The target is an integrase-like protein from Sphingobacteriaceae.

Target sequence: MRTNINLLFYLKKRSTYKNGPVAIYLRFTVDGQRAEASTGKTCDPSRWNTQADRAIGTKEDARTLNSYLDTLQAKAQEIHRWMTANDEMVTAESLKNRFIYW

Starting binder sequence: SPEEDRLDRRFIRIDRRINRTLDRVKREGPSPRLDRALISLLRRALRVLARAVDAPQIASFAARQRRALSAYYTPEQIDRIFRLAQ

Predicted starting complex, target first:
């Protein structure tokens, strides 16, 4: 039985934000419920494309960050496939817990 | 290098225009005019990337753009857009 998931990278700004790099989070959405995990990376909002949910640019910093985010997305998708194949209940929280401790 | 910096700035300008054009698609829906704009911008972006980065990173850019387009376009339409952006 397959449950649909949605994955989104976003900048988690605090209400006190003024300028500078912002932490990037991965949001798991399953059946309208959300969970999130830190990626351990930051990006300046002026260098972030919210529609693509990736950093802008062609230089090493953007390329390296985007490759890392691609790896995290692939990890989450692999975990989702594994949970489905093993008949584990897929919720935003369970997917997040497997992602963190994978 | 100065060339890397020029290519990066050029790519960023094109990428921002792609994003603005997609915002228009979101507000107005797809149209032939917006499709032609996306095709032209993607073609220019891909040409800059061919000079600036290697093949895996070009493929990653293309995959991300296909995902962004999937909010508004069918897979067949996306394939056509990329074919025409060659």
């Amino acid at each position: 039985m397959r449950t649909n998931i949605n994955l989104l990278f976003y900048l988690k700004k605090r209400s006190t934000y003024k300028n500078g790099p912002v932490a990037i989070y991965l949001r798991f959405t399953v059946d309208g419920q959300r969970a999130e995990a830190s990626t351990g990376k930051t990006c300046d909002p002026s260098r972030w494309n919210t529609q693509a949910d990736r950093a802008i640019g062609t230089k090493e910093d953007a390329r390296t960050l985007n490759s890392y985010l691609d790896t995290l997305q692939a990890k989450a998708q692999e975990i989702h496939r594994w949970m489905t194949a093993n008949d584990e209940m897929v919720t935003a929280e369970s997917l997040k817990n497997r992602f963190i401790y994978w | 290098s100065p060339e890397e910096d020029r290519l990066d700035r050029r790519f960023i300008r094109i990428d921002r225009r792609i994003n603005r054009t997609l915002d228009r698609v979101k507000r107005e829906g797809p149209s032939p005019r917006l499709d032609r704009a996306l095709i032209s911008l993607l073609r220019r972006a891909l040409r800059v990337l061919a000079r600036a980065v290697d093949a895996p990173q070009i493929a990653s850019f293309a995959a991300r753009q296909r995902r962004a387009l999937s909010a508004y376009y069918t897979p067949e339409q996306i394939d056509r857009i990329f074919r025409l952006a060659q």

All structures and effects on binding below are computed predictions, and none has been tested by experiment.

## Round 1: Asp5 and Asp8

Asp5→Tyr with Asp8→Tyr brings a predicted decline in affinity from the starting design, which remains the current lead. In the binder's first helix, Asp5 forms a salt bridge with target Lys59. Asp8 forms another with target Arg47, hydrogen-bonds to the side chain and backbone of Thr58, and rests against Lys59. The variant has no reliable modeled pose, plausibly because bulky, neutral tyrosines cannot replace these charge pairs.

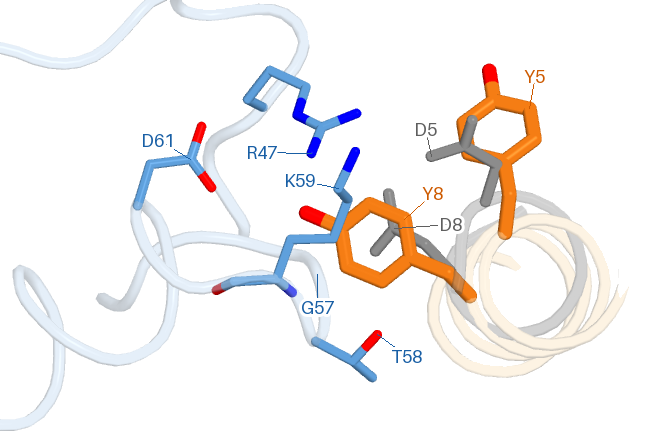
Asp5→Tyr and Asp8→Tyr overlaid on the earlier pose near target Arg47, Thr58 and Lys59, with old side chains gray, new ones orange and target residues blue. In every panel, a dashed line is a polar contact in that particular model; the text goes by what most predictions agree on, which may be fewer bonds.

## Round 2: Leu22

The Leu22→Phe variant of the binder roughly keeps its predicted affinity. Both side chains lie against target Gln51 from helix 1, and the aromatic ring finds no additional partner. The current lead retains leucine.

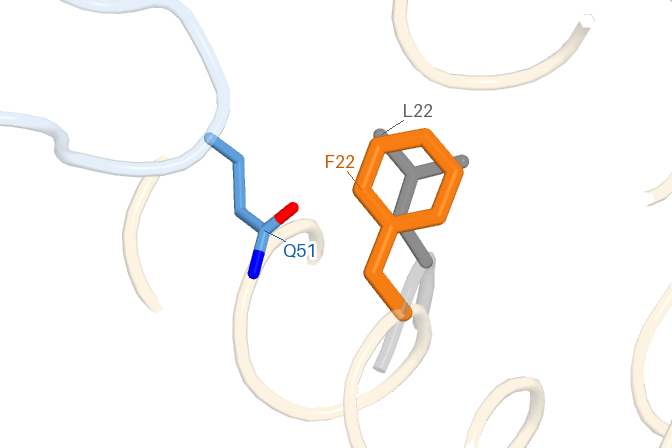
Leu22→Phe beside target Gln51.

## Round 3: Asp5

With Asp5→Tyr alone, predicted binding suffers. Tyrosine cannot keep the salt bridge to target Lys59, and the binder's placement becomes uncertain even with its Asp8 intact. This suggests that the charge pair matters in its own right, although the ring's bulk may also contribute. Asp5 stays.

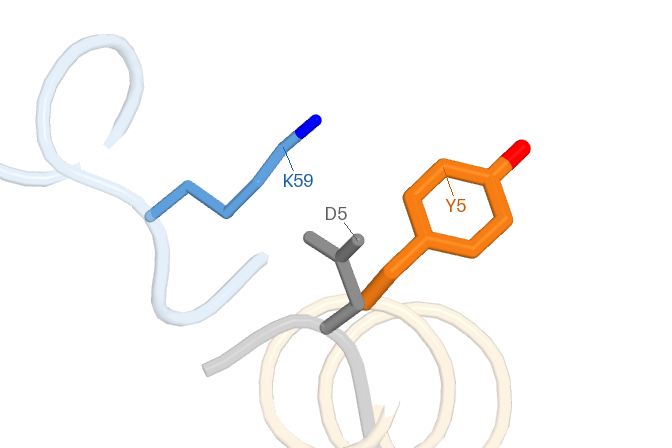
Asp5→Tyr beside target Lys59.

## Round 4: Ile12, Asn19 and Asp23

As long as Ile12→Ala, Asn19→Phe and Asp23→Ser are included together, the binder is expected to underperform the current lead. Along helix 1, Ile12 covers target Ile56 and Gly57, while Asn19 leans on target Gln51 and Asp23 grazes it. No dependable pose emerges, and the set is dropped. Lost hydrophobic contact at position 12 is one possible cause among the three.

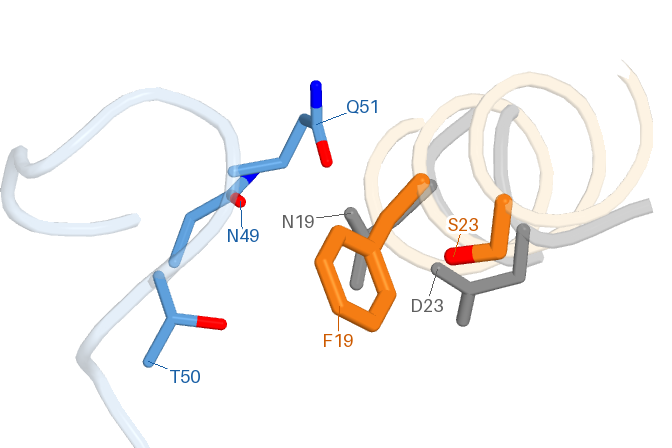
Asn19→Phe and Asp23→Ser near target Asn49, Thr50 and Gln51.

## Round 5: Asp8 and Leu22

For Asp8→Asn with Leu22→Ala, the affinity prediction is a decline from the current lead. Asparagine has aspartate's shape but lacks the charge that pairs with target Arg47, and alanine shortens the side chain that meets target Gln51. Either loss could explain why the variant cannot be placed with confidence. Neither change is kept.

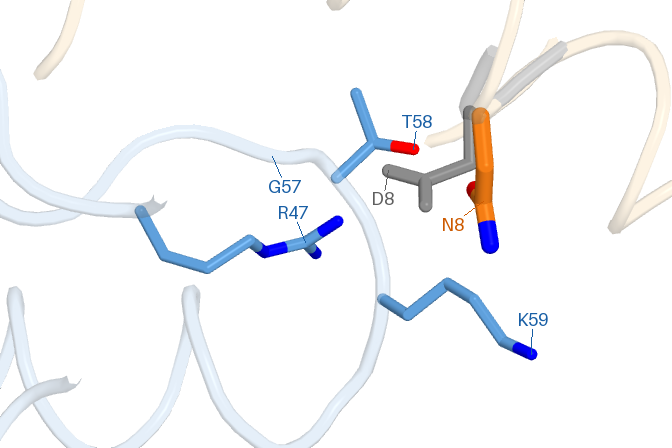
Asp8→Asn overlaid on the earlier pose, with target Arg47, Thr58 and Lys59.

## Round 6: Ile12, Leu49 and Ala52

The variant carrying Ile12→Val, Leu49→Val and Ala52→Met loses predicted affinity and is set aside. In the current lead, Ile12 touches target Ile56 and Gly57. From helix 2, binder Ala52 sits against target Thr58, which Leu49 only brushes. Methionine may crowd that spot, but the variant's pose is too uncertain to single out a cause.

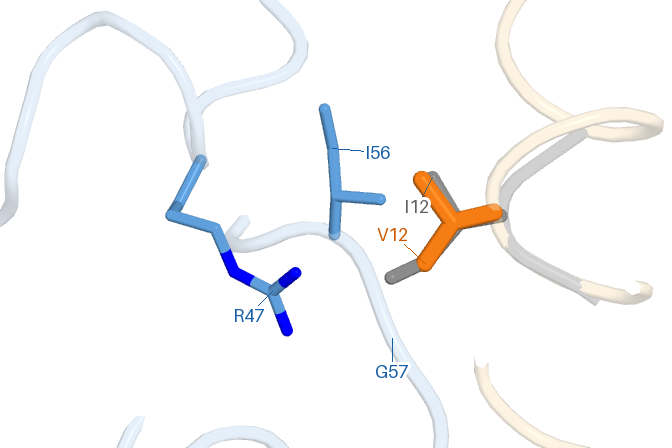
Ile12→Val near target Arg47, Ile56 and Gly57.

## Round 7: Arg64

With Arg64→Leu, predicted binding is essentially unaffected. Arg64, in binder helix 3, forms a salt bridge with target Asp70 but also lies against the like-charged target Arg54. Leucine instead contacts target Ala52 and Arg54, while binder Ile12 slips off target Gly57. Giving up an attraction and a repulsion together may roughly balance out. The change is not adopted.

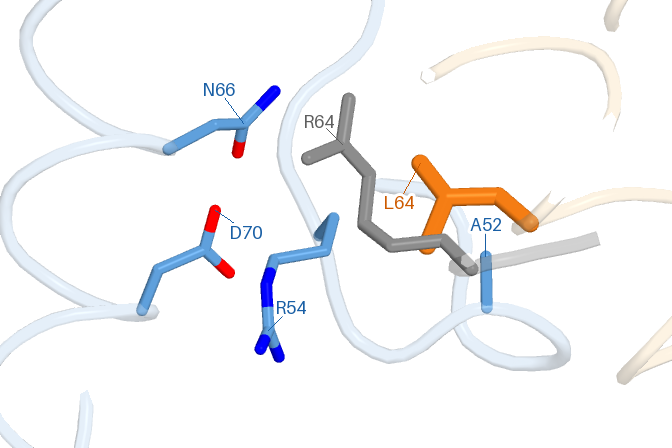
Arg64→Leu among target Ala52, Arg54, Asn66 and Asp70.

## Round 8: Asp5 and Ile12

As long as it carries Asp5→Trp and Ile12→Trp, the binder is predicted to trail the current lead. The first change removes the charge facing target Lys59, and the second puts a large ring where isoleucine fits against target Ile56 and Gly57. Lost attraction, crowding or both could account for the absence of a well-defined pose. Both changes are discarded.

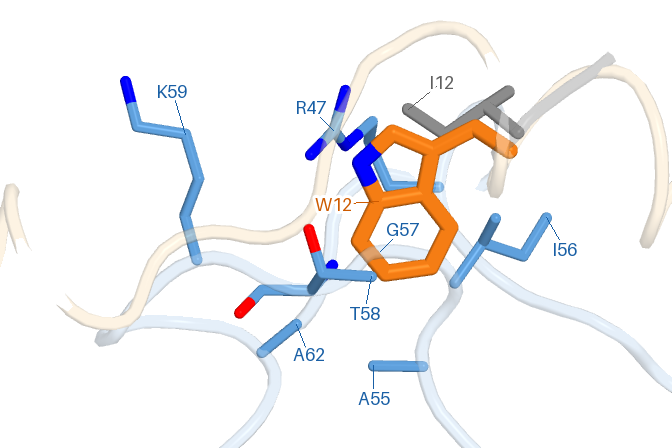
Ile12→Trp overlaid on the earlier pose near target Arg47, Ile56, Gly57 and Thr58.

## Round 9: Asp15, Ala52 and Arg67

Asp15→Phe, Ala52→Leu and Arg67→Ser together give a computed decline in affinity, so the current lead stands. Binder Asp15 hydrogen-bonds to target Asn49, and binder Arg67 pairs with target Asp53, though close to the positive Arg54. The changes remove both bonding groups and add bulk against target Thr58. With no trustworthy pose, their separate effects are unknown.

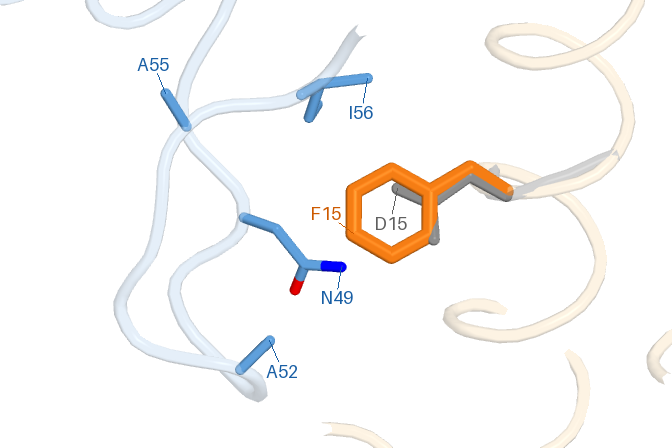
Asp15→Phe overlaid on the earlier pose, with target Asn49, Ala52, Ala55 and Ile56.

## Round 10: Asn19

The Asn19→Gly variant keeps about the same predicted affinity. Asparagine rests against target Gln51, whereas glycine hardly reaches it, so this helix 1 contact appears to contribute little. The current lead is unchanged.

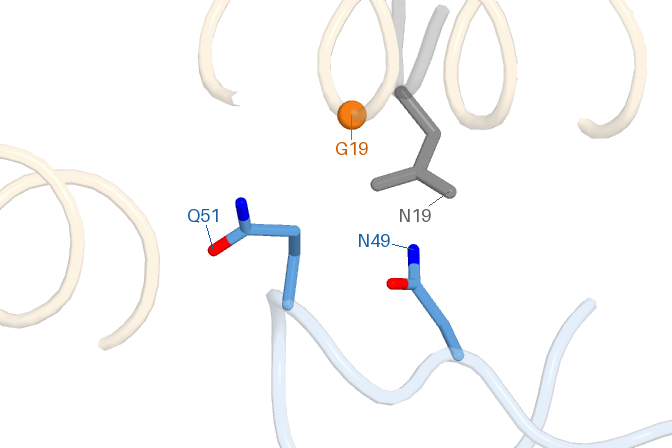
Asn19→Gly near target Asn49 and Gln51.

## Round 11: Phe11 and Gln57

With Phe11→Met and Gln57→Asp, predicted binding improves, and the variant becomes the current lead. Methionine covers target Gly57 and Thr58 as phenylalanine does. In binder helix 3, Asp57 stays against target Arg63 and replaces a hydrogen bond with a salt bridge. That charge pair is an appealing explanation, but neither change is tested alone against this lead.

Elsewhere, binder Asp8 loses its bond to the side chain of target Thr58, and binder Ile12 leaves target Gly57. The charge of binder Arg64 also no longer sits close to that of target Arg54.

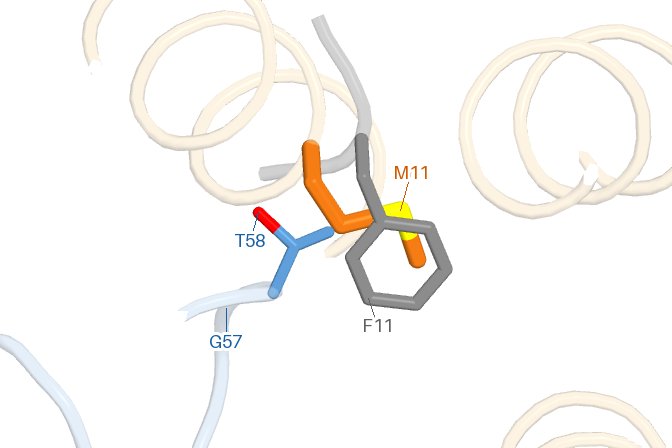
Phe11→Met beside target Gly57 and Thr58.

## Round 12: Ala52, Arg67 and Ala68

As long as Ala52→Pro, Arg67→His and Ala68→Leu are present together, the binder is expected to fall short of the current lead. Pro52 loses contact with target Thr58, and His67 gives up the salt bridge to target Asp53. Binder Val53 also comes away from target Thr58 and Arg63, perhaps because proline distorts the end of helix 2.

Leu68 reaches target Ala52 as well as Gln51, and binder Asp54 gains a salt bridge to target Arg63. These gains apparently do not compensate, and the set is dropped.

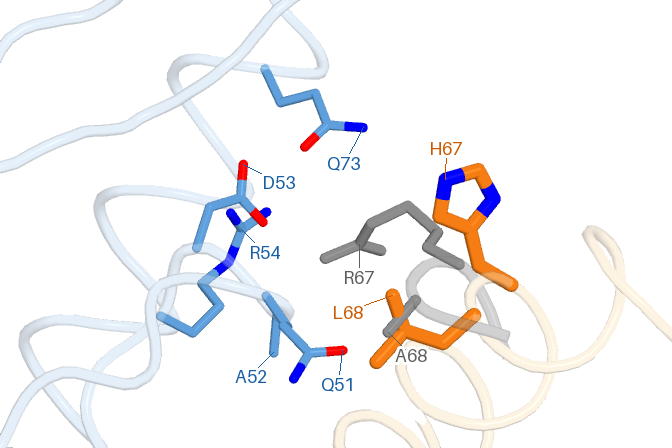
Ala68→Leu and Arg67→His near target Gln51, Ala52, Asp53 and Arg54.

## Round 13: Asp5 and Val53

For Asp5→Gln with Val53→Asn, the affinity prediction is a steep decline from the current lead. Glutamine removes the charge paired with target Lys59. Asparagine puts a polar amide in the binder loop where valine nestles against target Thr58 and Arg63. Either could be why no convincing pose is found, and neither is kept.

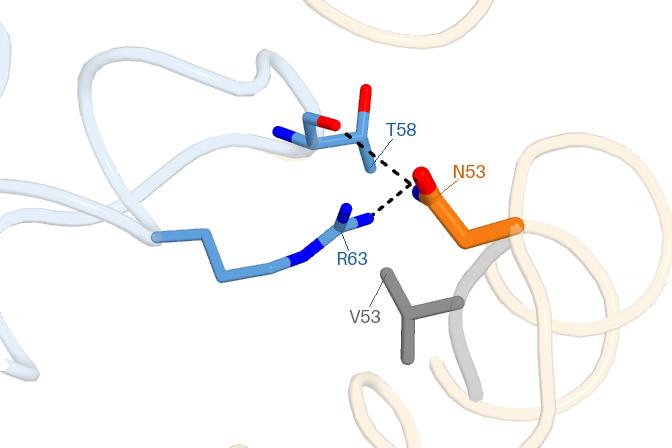
Val53→Asn beside target Thr58 and Arg63.

## Round 14: Asp5, Ala52 and Val53

The variant with Asp5→Glu, Ala52→Pro and Val53→Ile loses a great deal of predicted affinity and is rejected. Glutamate keeps the charge facing target Lys59, and isoleucine keeps the hydrophobic character facing target Thr58 and Arg63, yet the pose is unresolved. The proline, shared with round 12, is a reasonable suspect, though the two longer side chains may also fit poorly.

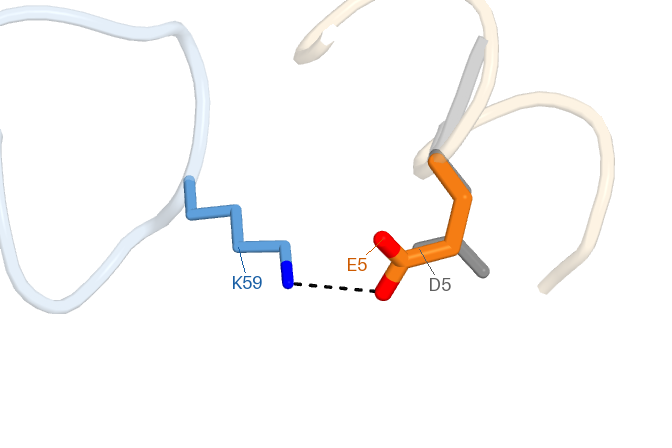
Asp5→Glu beside target Lys59.

## Round 15: Ile12 and Asp57

With Ile12→Tyr and Asp57→Arg, predicted binding suffers badly. Arginine puts a positive charge where aspartate pairs with target Arg63, and tyrosine brings a large ring to the contact with target Ile56. Repulsion and crowding are both plausible, but there is no reliable pose to show either. The current lead stands.

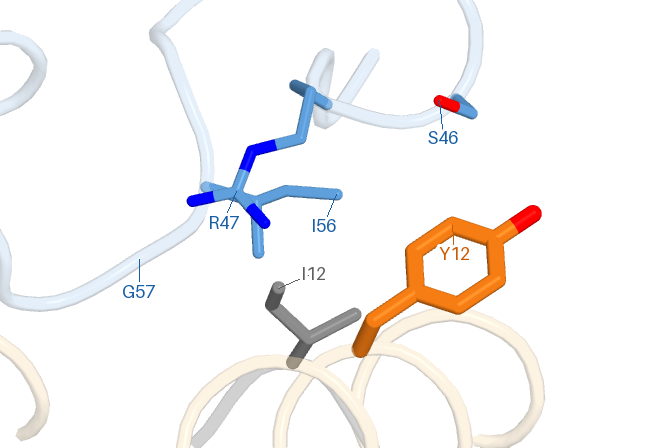
Ile12→Tyr near target Ser46, Arg47, Ile56 and Gly57.

## Round 16: Asp8, Val48 and Ala52

As long as Asp8→Ala, Val48→Gly and Ala52→Gly are included, the binder is predicted to fall far behind the current lead. Alanine cannot reproduce Asp8's bonds to target Arg47 and the Thr58 backbone. The glycines strip away side chains that skim or touch target Thr58, and they may loosen helix 2. The variant has no clear placement and is discarded.

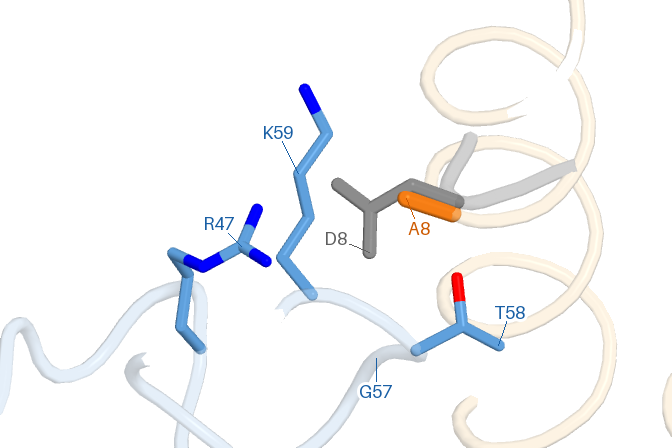
Asp8→Ala overlaid on the earlier pose, with target Arg47, Thr58 and Lys59.

## Round 17: Arg64

Arg64→Trp brings a large predicted improvement in affinity and joins the current lead. The outgoing arginine only rests against target Arg54. Tryptophan keeps that contact, extends across target Asn66 and Asp70, and hydrogen-bonds to Asp70. Since leucine makes little difference on the earlier lead in round 7, the benefit probably comes from the broad ring and its NH donor more than from removing a charge.

In helix 1, Ile12 gains contact with target Arg47, and Asn19 rearranges its hydrogen bonds, gaining one to target Thr50.

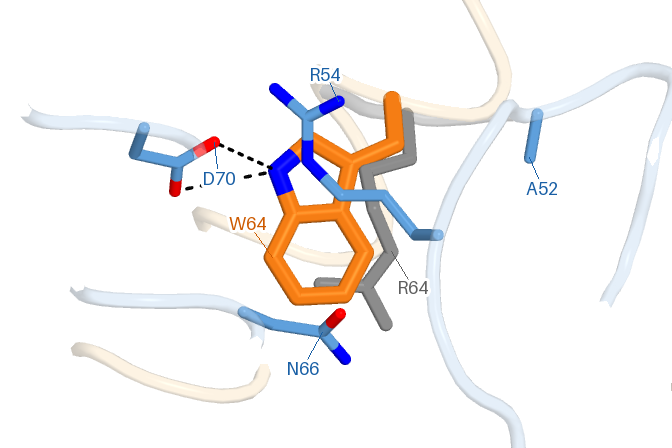
Arg64→Trp among target Ala52, Arg54, Asn66 and Asp70.

## Round 18: Asp57 and Trp64

The variant with Asp57→Gln and Trp64→Arg loses much of its predicted affinity. Gln57 still touches target Arg63 but forms no salt bridge, and Arg64 meets target Arg54 without tryptophan's contacts to Asn66 and Asp70. A new hydrogen bond from binder Ser60 to target Asp70 does not appear to make up for this. The double reversal supports keeping Asp57 and Trp64 without separating their contributions.

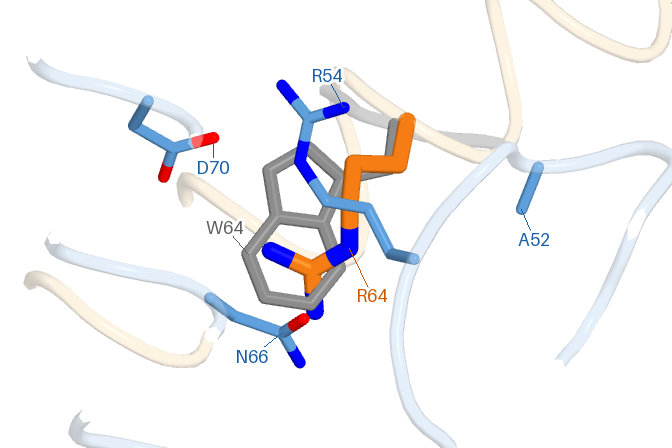
Trp64→Arg among target Ala52, Arg54, Asn66 and Asp70.

## Round 19: Ile12, Asn19 and Ile78

With Ile12→Val, Asn19→Val and Ile78→Val, predicted binding improves, and all three changes are kept. Val12 holds on to target Ile56 but no longer reaches Arg47. Val19 stays against target Asn49 while giving up hydrogen bonds to Thr50 and the Gln51 backbone. Position 78, in binder helix 4, has no consistent target contact before or after.

These local contacts do not explain the gain. The binder may settle differently, since its Ala68 now meets target Ala52 and its Tyr72 meets target Gln51, but no single valine can be credited.

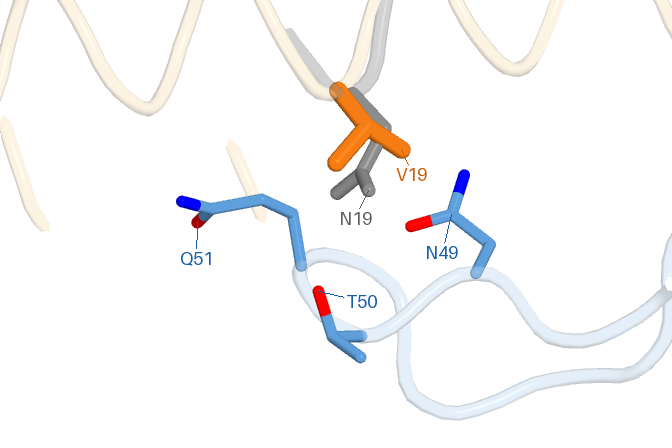
Asn19→Val near target Asn49, Thr50 and Gln51.

## The resulting design

The round 19 variant is the best overall, with a confidently modeled interface and predicted binding far better than at the start. It carries Phe11→Met, Ile12→Val, Asn19→Val, Gln57→Asp, Arg64→Trp and Ile78→Val.

Final binder sequence: SPEEDRLDRRMVRIDRRIVRTLDRVKREGPSPRLDRALISLLRRALRVLARAVDAPDIASFAAWQRRALSAYYTPEQVDRIFRLAQ

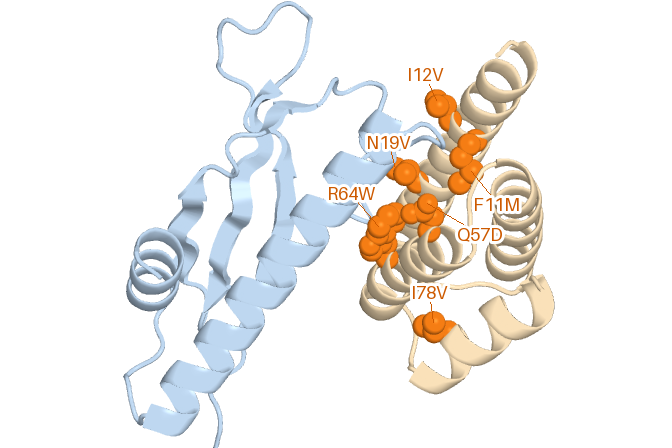
The whole final complex, with the target pale blue, the binder pale orange and side chains that differ from the start as orange spheres.

## What this target wants

The predictions favor acidic binder residues opposite the target's basic ones: Asp5 at Lys59, Asp8 at Arg47 and Asp57 at Arg63. The clearest single gain comes from tryptophan at binder position 64, spanning target Arg54, Asn66 and Asp70. Binder Asp15 and Arg67 supply polar links to target Asn49 and Asp53, though they are only ever changed alongside other residues.

Against the target loop from Ile56 to Thr58, the favored designs use nonpolar side chains of modest size: Met11, valine or isoleucine at 12, Ala52 and Val53. The edge near target Gln51 looks more tolerant, accepting glycine at binder position 19 or phenylalanine at 22.

The predictions argue against tyrosine at binder position 5. Less directly, because the evidence comes from combined changes, they also disfavor neutralizing Asp8, a positive charge at 57, large rings at 12, a polar residue at 53, and replacing the binder's Ala52 with proline, glycine or a bulkier side chain.